Shaping a minibinder for a CULT domain protein

The target was a CULT domain-containing protein from Alphaproteobacteria: MFDADQEISTGAETVEKPDDALYCAGCGHLVTRGRWAFAPEGGHTRICANPAGRMFTVICFLEAPGAADRGPPTDAFTWFAGHAWNFAHCRGCGDHLGWRYTSELDPPVFWGLIKDRLSSLPK

The starting binder was a 91-residue miniprotein: QLYLLSKEAFERIKKIANNGEYNDEELDFAFVILYEAMSYSELRKYLSKEDQEKLDRFLENYDRKSEEGRKEMREMLKILISVYKKLEKKQ

Predicted starting complex, target first:
């Protein structure tokens, strides 16, 4: 009946995993959760360079409900063989968070998000 | 700041914008840079509403194999270059 001490309020409405939430570093919008971490070819975390030589540390997730994709998929300079990409941006503020990847493989969709654009703390 | 271009990338974009002939790699490079730039709200706010709509329609309908697409690419790159020039002066 009383479980206030044992079921400490974690500040989150879900109780699946306390403190696995990942937020947009710019605005604090909830983007994804650690439980959706995914290791595609090359591992869960990957250091990638775009064609202009800019480096990104990309972390991959099966789900990213706080991100929205934009634009037509393209395979130009893809970091993940067999995958097309379009941009992923924060649903809260519109900041570029990474890329949404699509393919004919399993899983057919995953999200590559930029590590330093996510925060384990809201705001 | 992820929306900024390196000096080398910016010079390459300017070279492509002035080139009379494009190979596929140059077109793909230009497309990716333009597409990526338009994903940043920090860059989009330096564009008029009209230019934003032009760029969005171009990116949605771009066909590398179309002569019209290749001509439009040069116009779109000139718009992007003007945005980056404004950013260089603002810092």
């Amino acid at each position: 009946m009383f479980d206030a001490d044992q079921e400490i309020s974690t500040g989150a409405e879900t109780v699946e995993k306390p403190d696995d939430a990942l937020y947009c570093a710019g605005c604090g919008h909830l983007v994804t959760r650690g439980r959706w971490a995914f290791a595609p070819e090359g591992g869960h975390t990957r250091i990638c360079a775009n064609p202009a030589g800019r480096m990104f540390t990309v972390i991959c997730f099966l789900e990213a409900p706080g991100a929205a994709d934009r634009g037509p998929p393209t395979d130009a300079f893809t970091w993940f063989a067999g995958h097309a990409w379009n941009f992923a941006h924060c649903r809260g503020c519109g900041d570029h968070l990474g890329w949404r990847y699509t393919s004919e493989l399993d899983p057919p969709v995953f999200w590559g998000l930029i590590k330093d654009r996510l925060s384990s703390l809201p705001k | 700041q992820l929306y900024l271009l390196s000096k080398e990338a910016f010079e390459r974009i300017k070279k492509i914008a002035n080139n009379g002939e494009y190979n596929d790699e140059e077109l793909d490079f230009a497309f990716v840079i333009l597409y990526e730039a338009m994903s940043y709200s920090e860059l989009r706010k330096y564009l008029s509403k009209e230019d934003q709509e032009k760029l969005d329609r171009f990116l949605e309908n771009y066909d590398r194999k179309s002569e019209e697409g290749r001509k439009e690419m040069r116009e779109m790159l000139k718009i992007l270059i003007s945005v980056y020039k404004k950013l260089e002066k603002k810092q």

All structures and binding effects here were predicted by a model, and none is an experimental result.

We began with L2Q and Y40N in the binder, which left predicted affinity about the same. Q2 kept the hydrogen bond to target R54, as suits a bond made through the backbone. N40 gave up the tyrosine's contact with target R117 and only grazed R54. The starting binder remained the baseline.

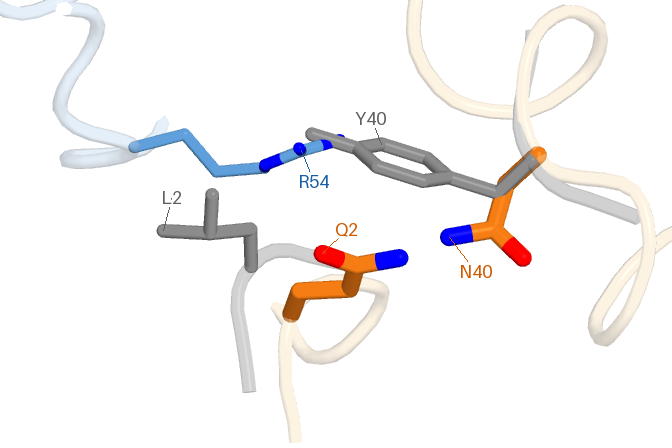
L2Q and Y40N near target R54, with the old binder overlaid on the new pose, old side chains gray, new ones orange and target residues blue. These views use one predicted model apiece and draw its polar contacts as dashes; only those that persist from model to model count as bonds in the text.

S41D with E42K was also computed to be roughly neutral. Neither position, in helix 3, touched the target consistently before or after. Elsewhere, binder R64 gained a salt bridge to target D75 while L2 lost hold of R54. The baseline stood.

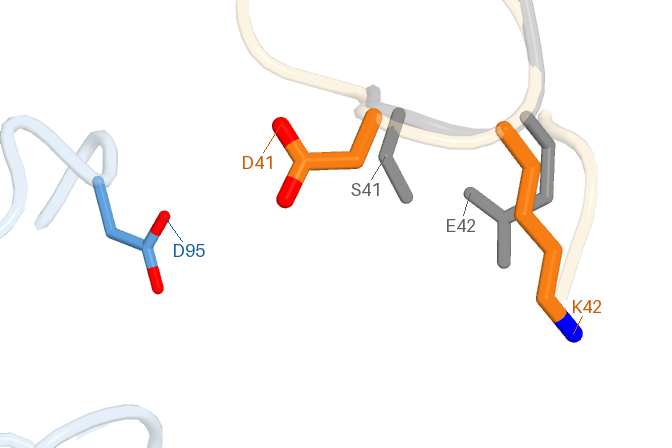
S41D and E42K with target D95, the old binder overlaid on the new pose.

Next came D28S, F29I and I33A, and predicted affinity decreased. In helix 2, D28 had rested against target A76 and F77, F29 against P51 and A52, and I33 against A52. Shrinking them all may have removed too much contact surface, but the variant could not be placed reliably. It was dropped.

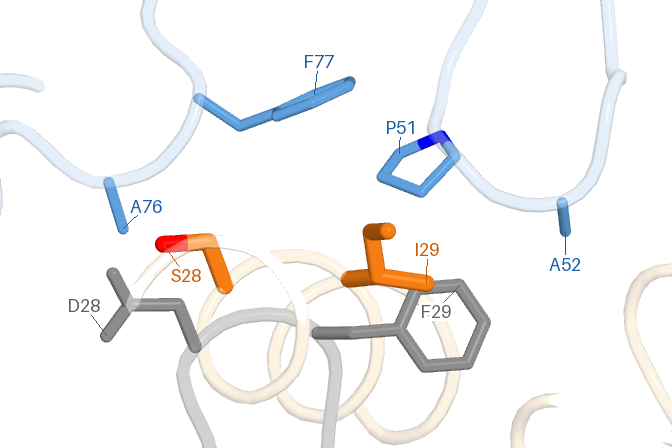
F29I and D28S with target P51, A52, A76 and F77.

V32I, also in helix 2, was favored by the calculation. Valine had touched target P51 and W85; isoleucine kept both and reached F77, so its extra carbon probably filled a hydrophobic gap. Binder Y3 also gained a hydrogen bond to target N50, and binder E36 met H96. This became the baseline.

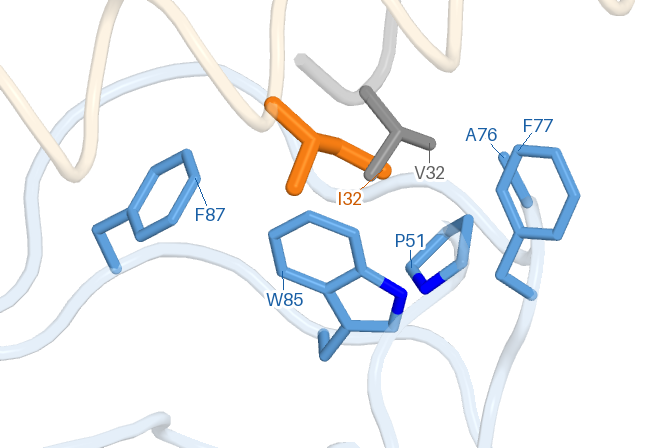
V32I among target P51, A76, F77, W85 and F87.

With L4D and A9W, predicted affinity fell. L4, in the opening loop, had brushed target R54, whereas aspartate made no lasting contact. In helix 1, the much larger W9 still reached only target A52. The binder's Y3 bond to N50 and E36 contact with H96 disappeared, and we kept the baseline.

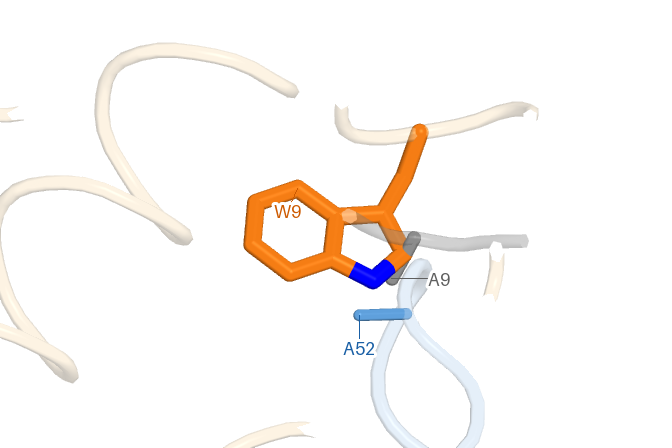
A9W beside target A52.

Y3K with F29L was computed to be unfavorable. Y3 had bonded to target N50 and leaned on R54; lysine did neither, perhaps repelled by the arginine. L29 kept target P51 but exchanged A52 for F77, and binder E36 lost target F87 and H96. Either substitution could have been responsible, and neither was kept.

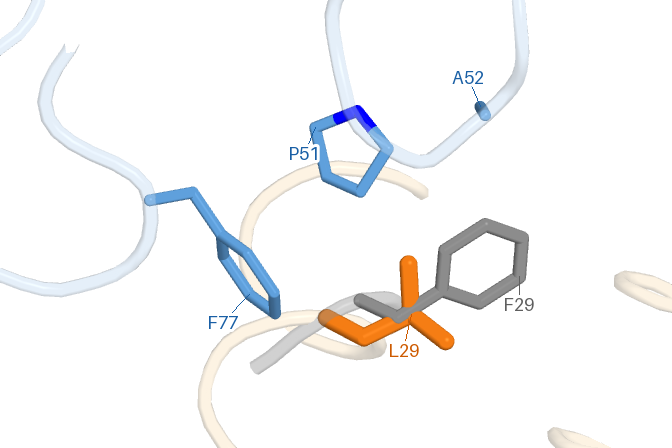
F29L with target P51, A52 and F77.

The design with F29Y and I33N was strongly disfavored by the calculation. Both substitutions put polar groups where hydrophobic side chains had covered target P51 and A52. Burying such groups without partners is costly, a plausible explanation, although no trustworthy pose emerged. The baseline was unchanged.

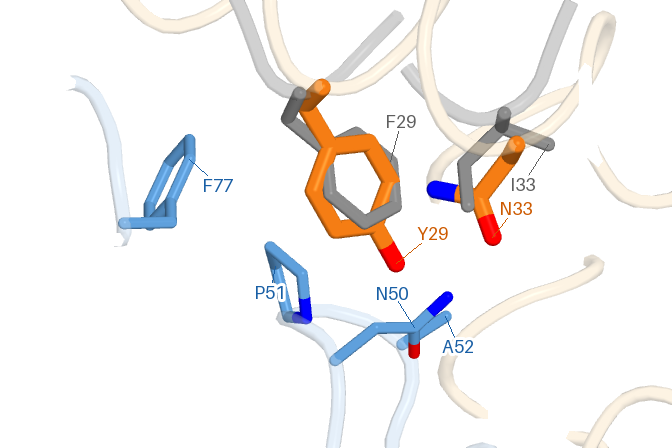
F29Y and I33N with target N50, P51, A52 and F77.

Pairing R12H with F29Y lowered predicted affinity sharply, again leaving the pose uncertain. R12, in helix 1, had only skimmed target P51. Suspicion therefore fell on the added hydroxyl at 29, shared with the previous design, but F29Y was never tested alone. We set the pair aside.

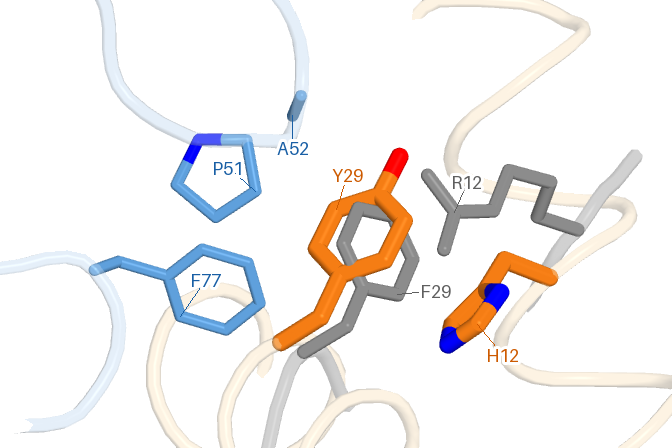
F29Y and R12H with target P51, A52 and F77.

E36F on its own was computed to be highly unfavorable. This helix 2 glutamate had hydrogen-bonded to target N50 while lying against F87 and H96. Phenylalanine might seem suited to such aromatic neighbors, but it is bulkier and cannot replace that bond. The model found no dependable pose, and E36 stayed.

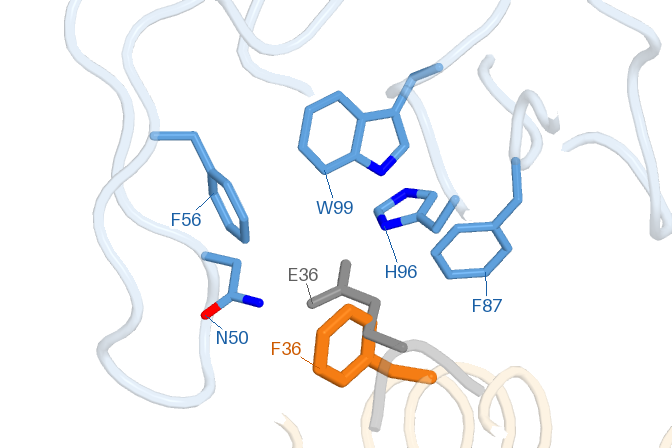
E36F among target N50, F56, F87, H96 and W99.

Combining R12K, F29V and E36R produced a large decrease in predicted affinity. The design shrank the side chain covering target P51 and A52 and reversed the charge facing N50, while position 12 had little contact to lose. With the pose unresolved, the causes could not be separated, and nothing was carried forward.

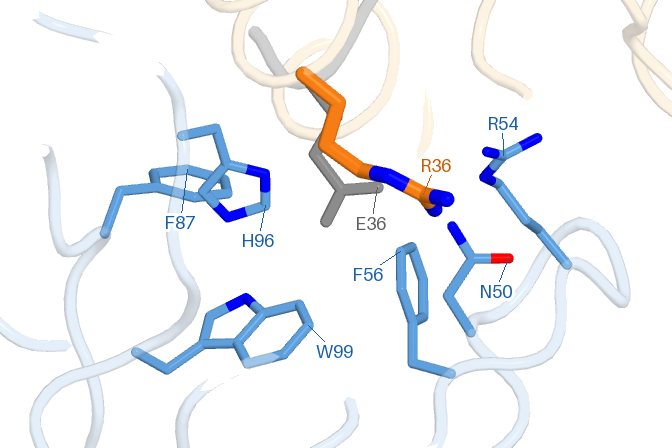
E36R near target N50, R54, F87 and W99, with the variant overlaid on the baseline pose.

S6V, E25W and I32L together were heavily disfavored by the calculation. Binder S6 had lightly touched target A52, and E25 had lain against F77. Tryptophan may have crowded that edge, or leucine's different branching may have fitted poorly among target P51, F77 and W85. No reliable pose settled the question, and the baseline held.

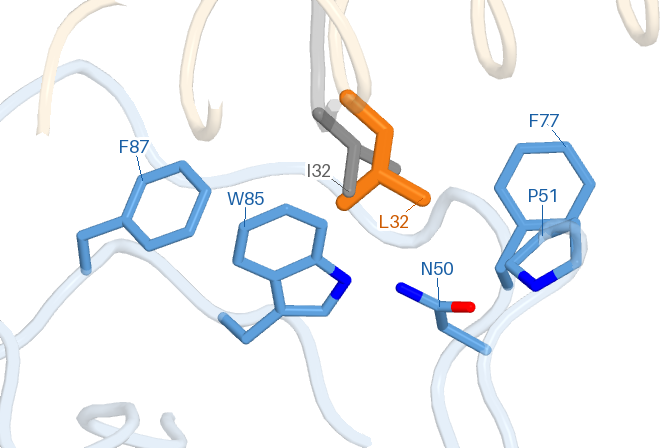
I32L among target N50, P51, F77, W85 and F87.

When E36R was made alone, predicted affinity dropped steeply and the binder's placement became uncertain. So this substitution needed no accomplices. Arginine is long and positive, and donates hydrogen bonds where glutamate accepts them, which probably mismatched the site around target N50. It was discarded.

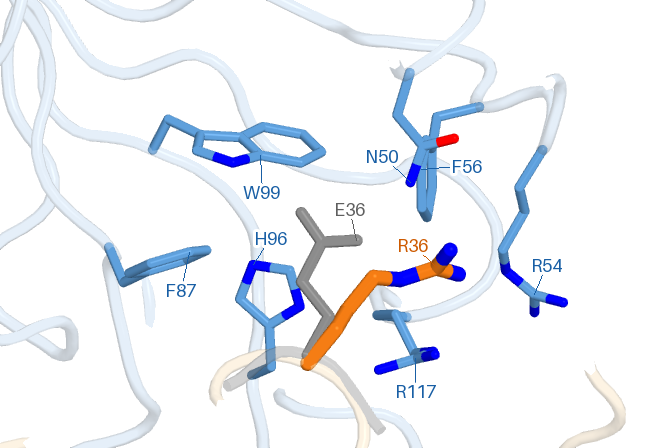
E36R near target N50, R54, H96 and R117, with the variant overlaid on the baseline pose.

Y3G, L4Q and E36F were computed to be very unfavorable, with no credible pose. They removed the Y3 and E36 side chains that had bonded to target N50. Since E36F alone had a similar effect, we learned little about the loop substitutions and retained the baseline.

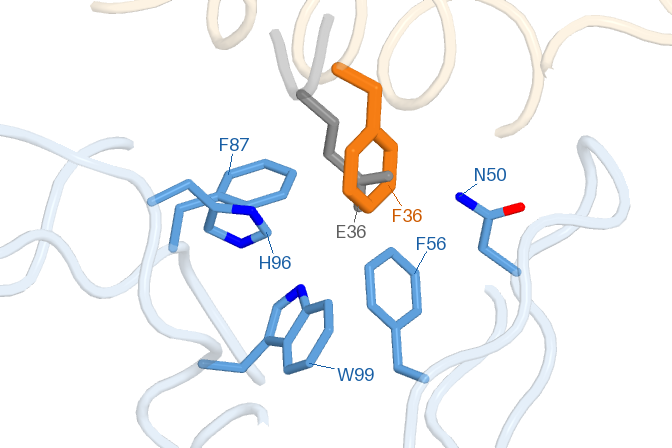
E36F with target N50, F56, F87, H96 and W99.

With E60D, in helix 4, predicted affinity increased. Glutamate had made no persistent contact, but aspartate formed a salt bridge with target R70. The charge was the same, so the shorter side chain presumably positioned it better. Binder F31, E36 and S39 also picked up target F87, F56 and H96, respectively. This became the baseline.

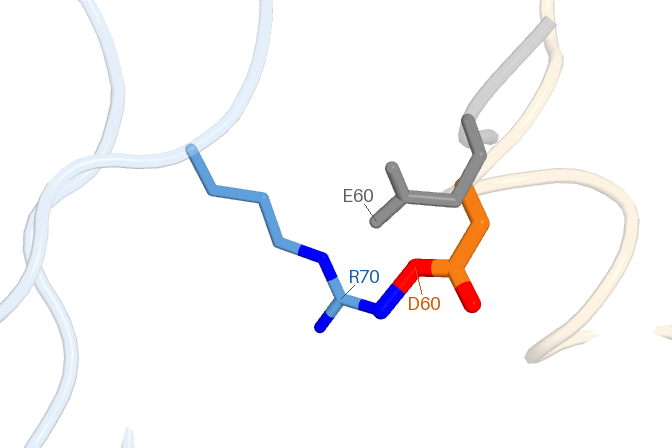
E60D beside target R70.

The calculation favored the combination of L2D, Y40E and N61K, and the pose shifted. Y40 had bonded to target R54 and R117, whereas E40 settled against H89, D95 and H96. D2 lost the backbone bond to R54, and K61 just reached target P72. Binder Y3 released N50, but E36 gained a hydrogen bond to target W99 and a backbone bond to R54. That firmer anchoring may explain the gain, though no single substitution could be credited. All three entered the baseline.

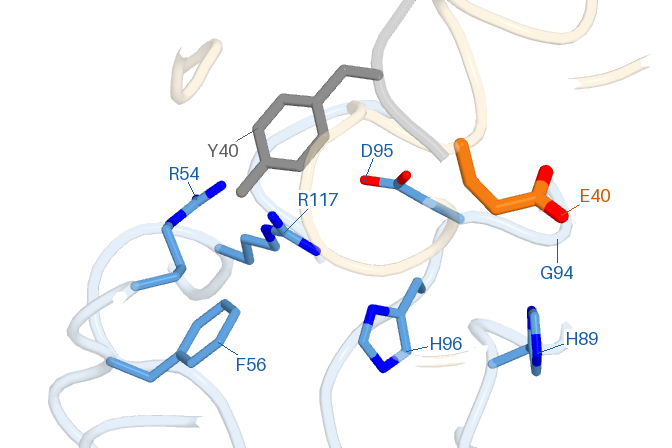
Y40E with target R54, H89, D95, H96 and R117.

F10L with E25K raised predicted affinity. Neither position, in helices 1 and 2, held a stable target contact before or after, and binder E40 lost its contacts with D95 and H96. The contacts did not explain this result. The pair joined the baseline.

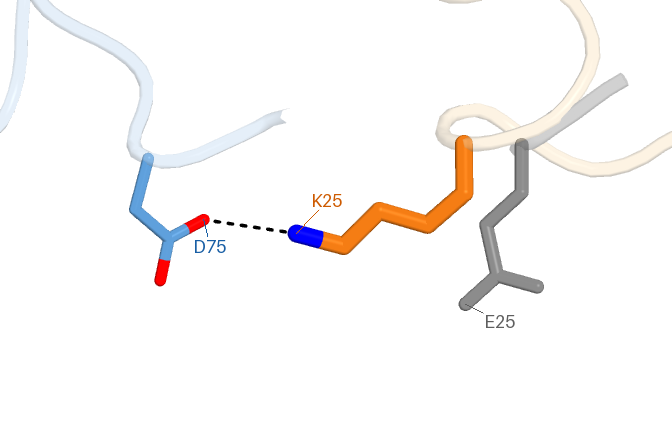
E25K with target D75.

A30G and I33V, both in helix 2, were computed to be favorable and were kept. Position 30 stayed clear of the target, while V33 preserved isoleucine's contacts with target P51 and A52. Binder Q1 lost a backbone bond to R54. Valine seemed large enough here, but the source of the gain was unclear.

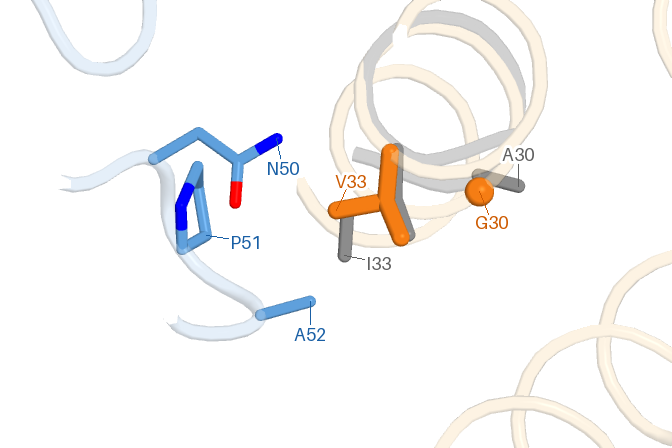
I33V and A30G with target N50, P51 and A52.

That design was the best overall, with a confidently modelled interface and a predicted affinity far above the start. It carried L2D, F10L, E25K, A30G, V32I, I33V, Y40E, E60D and N61K.

Its sequence was: QDYLLSKEALERIKKIANNGEYNDKELDFGFIVLYEAMSESELRKYLSKEDQEKLDRFLDKYDRKSEEGRKEMREMLKILISVYKKLEKKQ

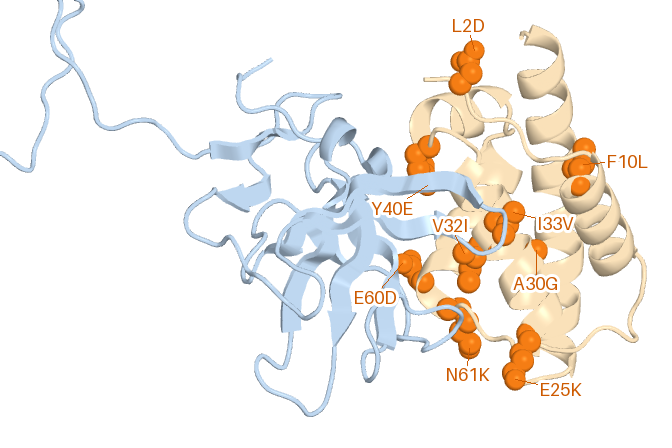
The final complex, with the target pale blue, the binder pale orange and side chains that differ from the start as orange spheres.

So what did this target want? The predictions favored a hydrophobic face on binder helix 2: F29 against target P51 and F77, I32 against F77 and W85, and a branched side chain such as V33 over P51 and A52. Binder F31 and Y35 met target F87, with Y35 also hydrogen-bonding to H89, although neither was varied. The clearest requirement was glutamate at 36, bonding to target N50 and W99 amid aromatic rings. In helix 4, the predictions favored aspartate at 60, which joined binder D56 in salt bridges to target R70.

They argued most directly against phenylalanine or arginine at 36. Replacing F29, putting alanine or asparagine at 33, or using leucine at 32 also looked risky, but that evidence came only from combined substitutions. Binder R44 remained close to the like-charged target R70, a possible repulsion that was never tested.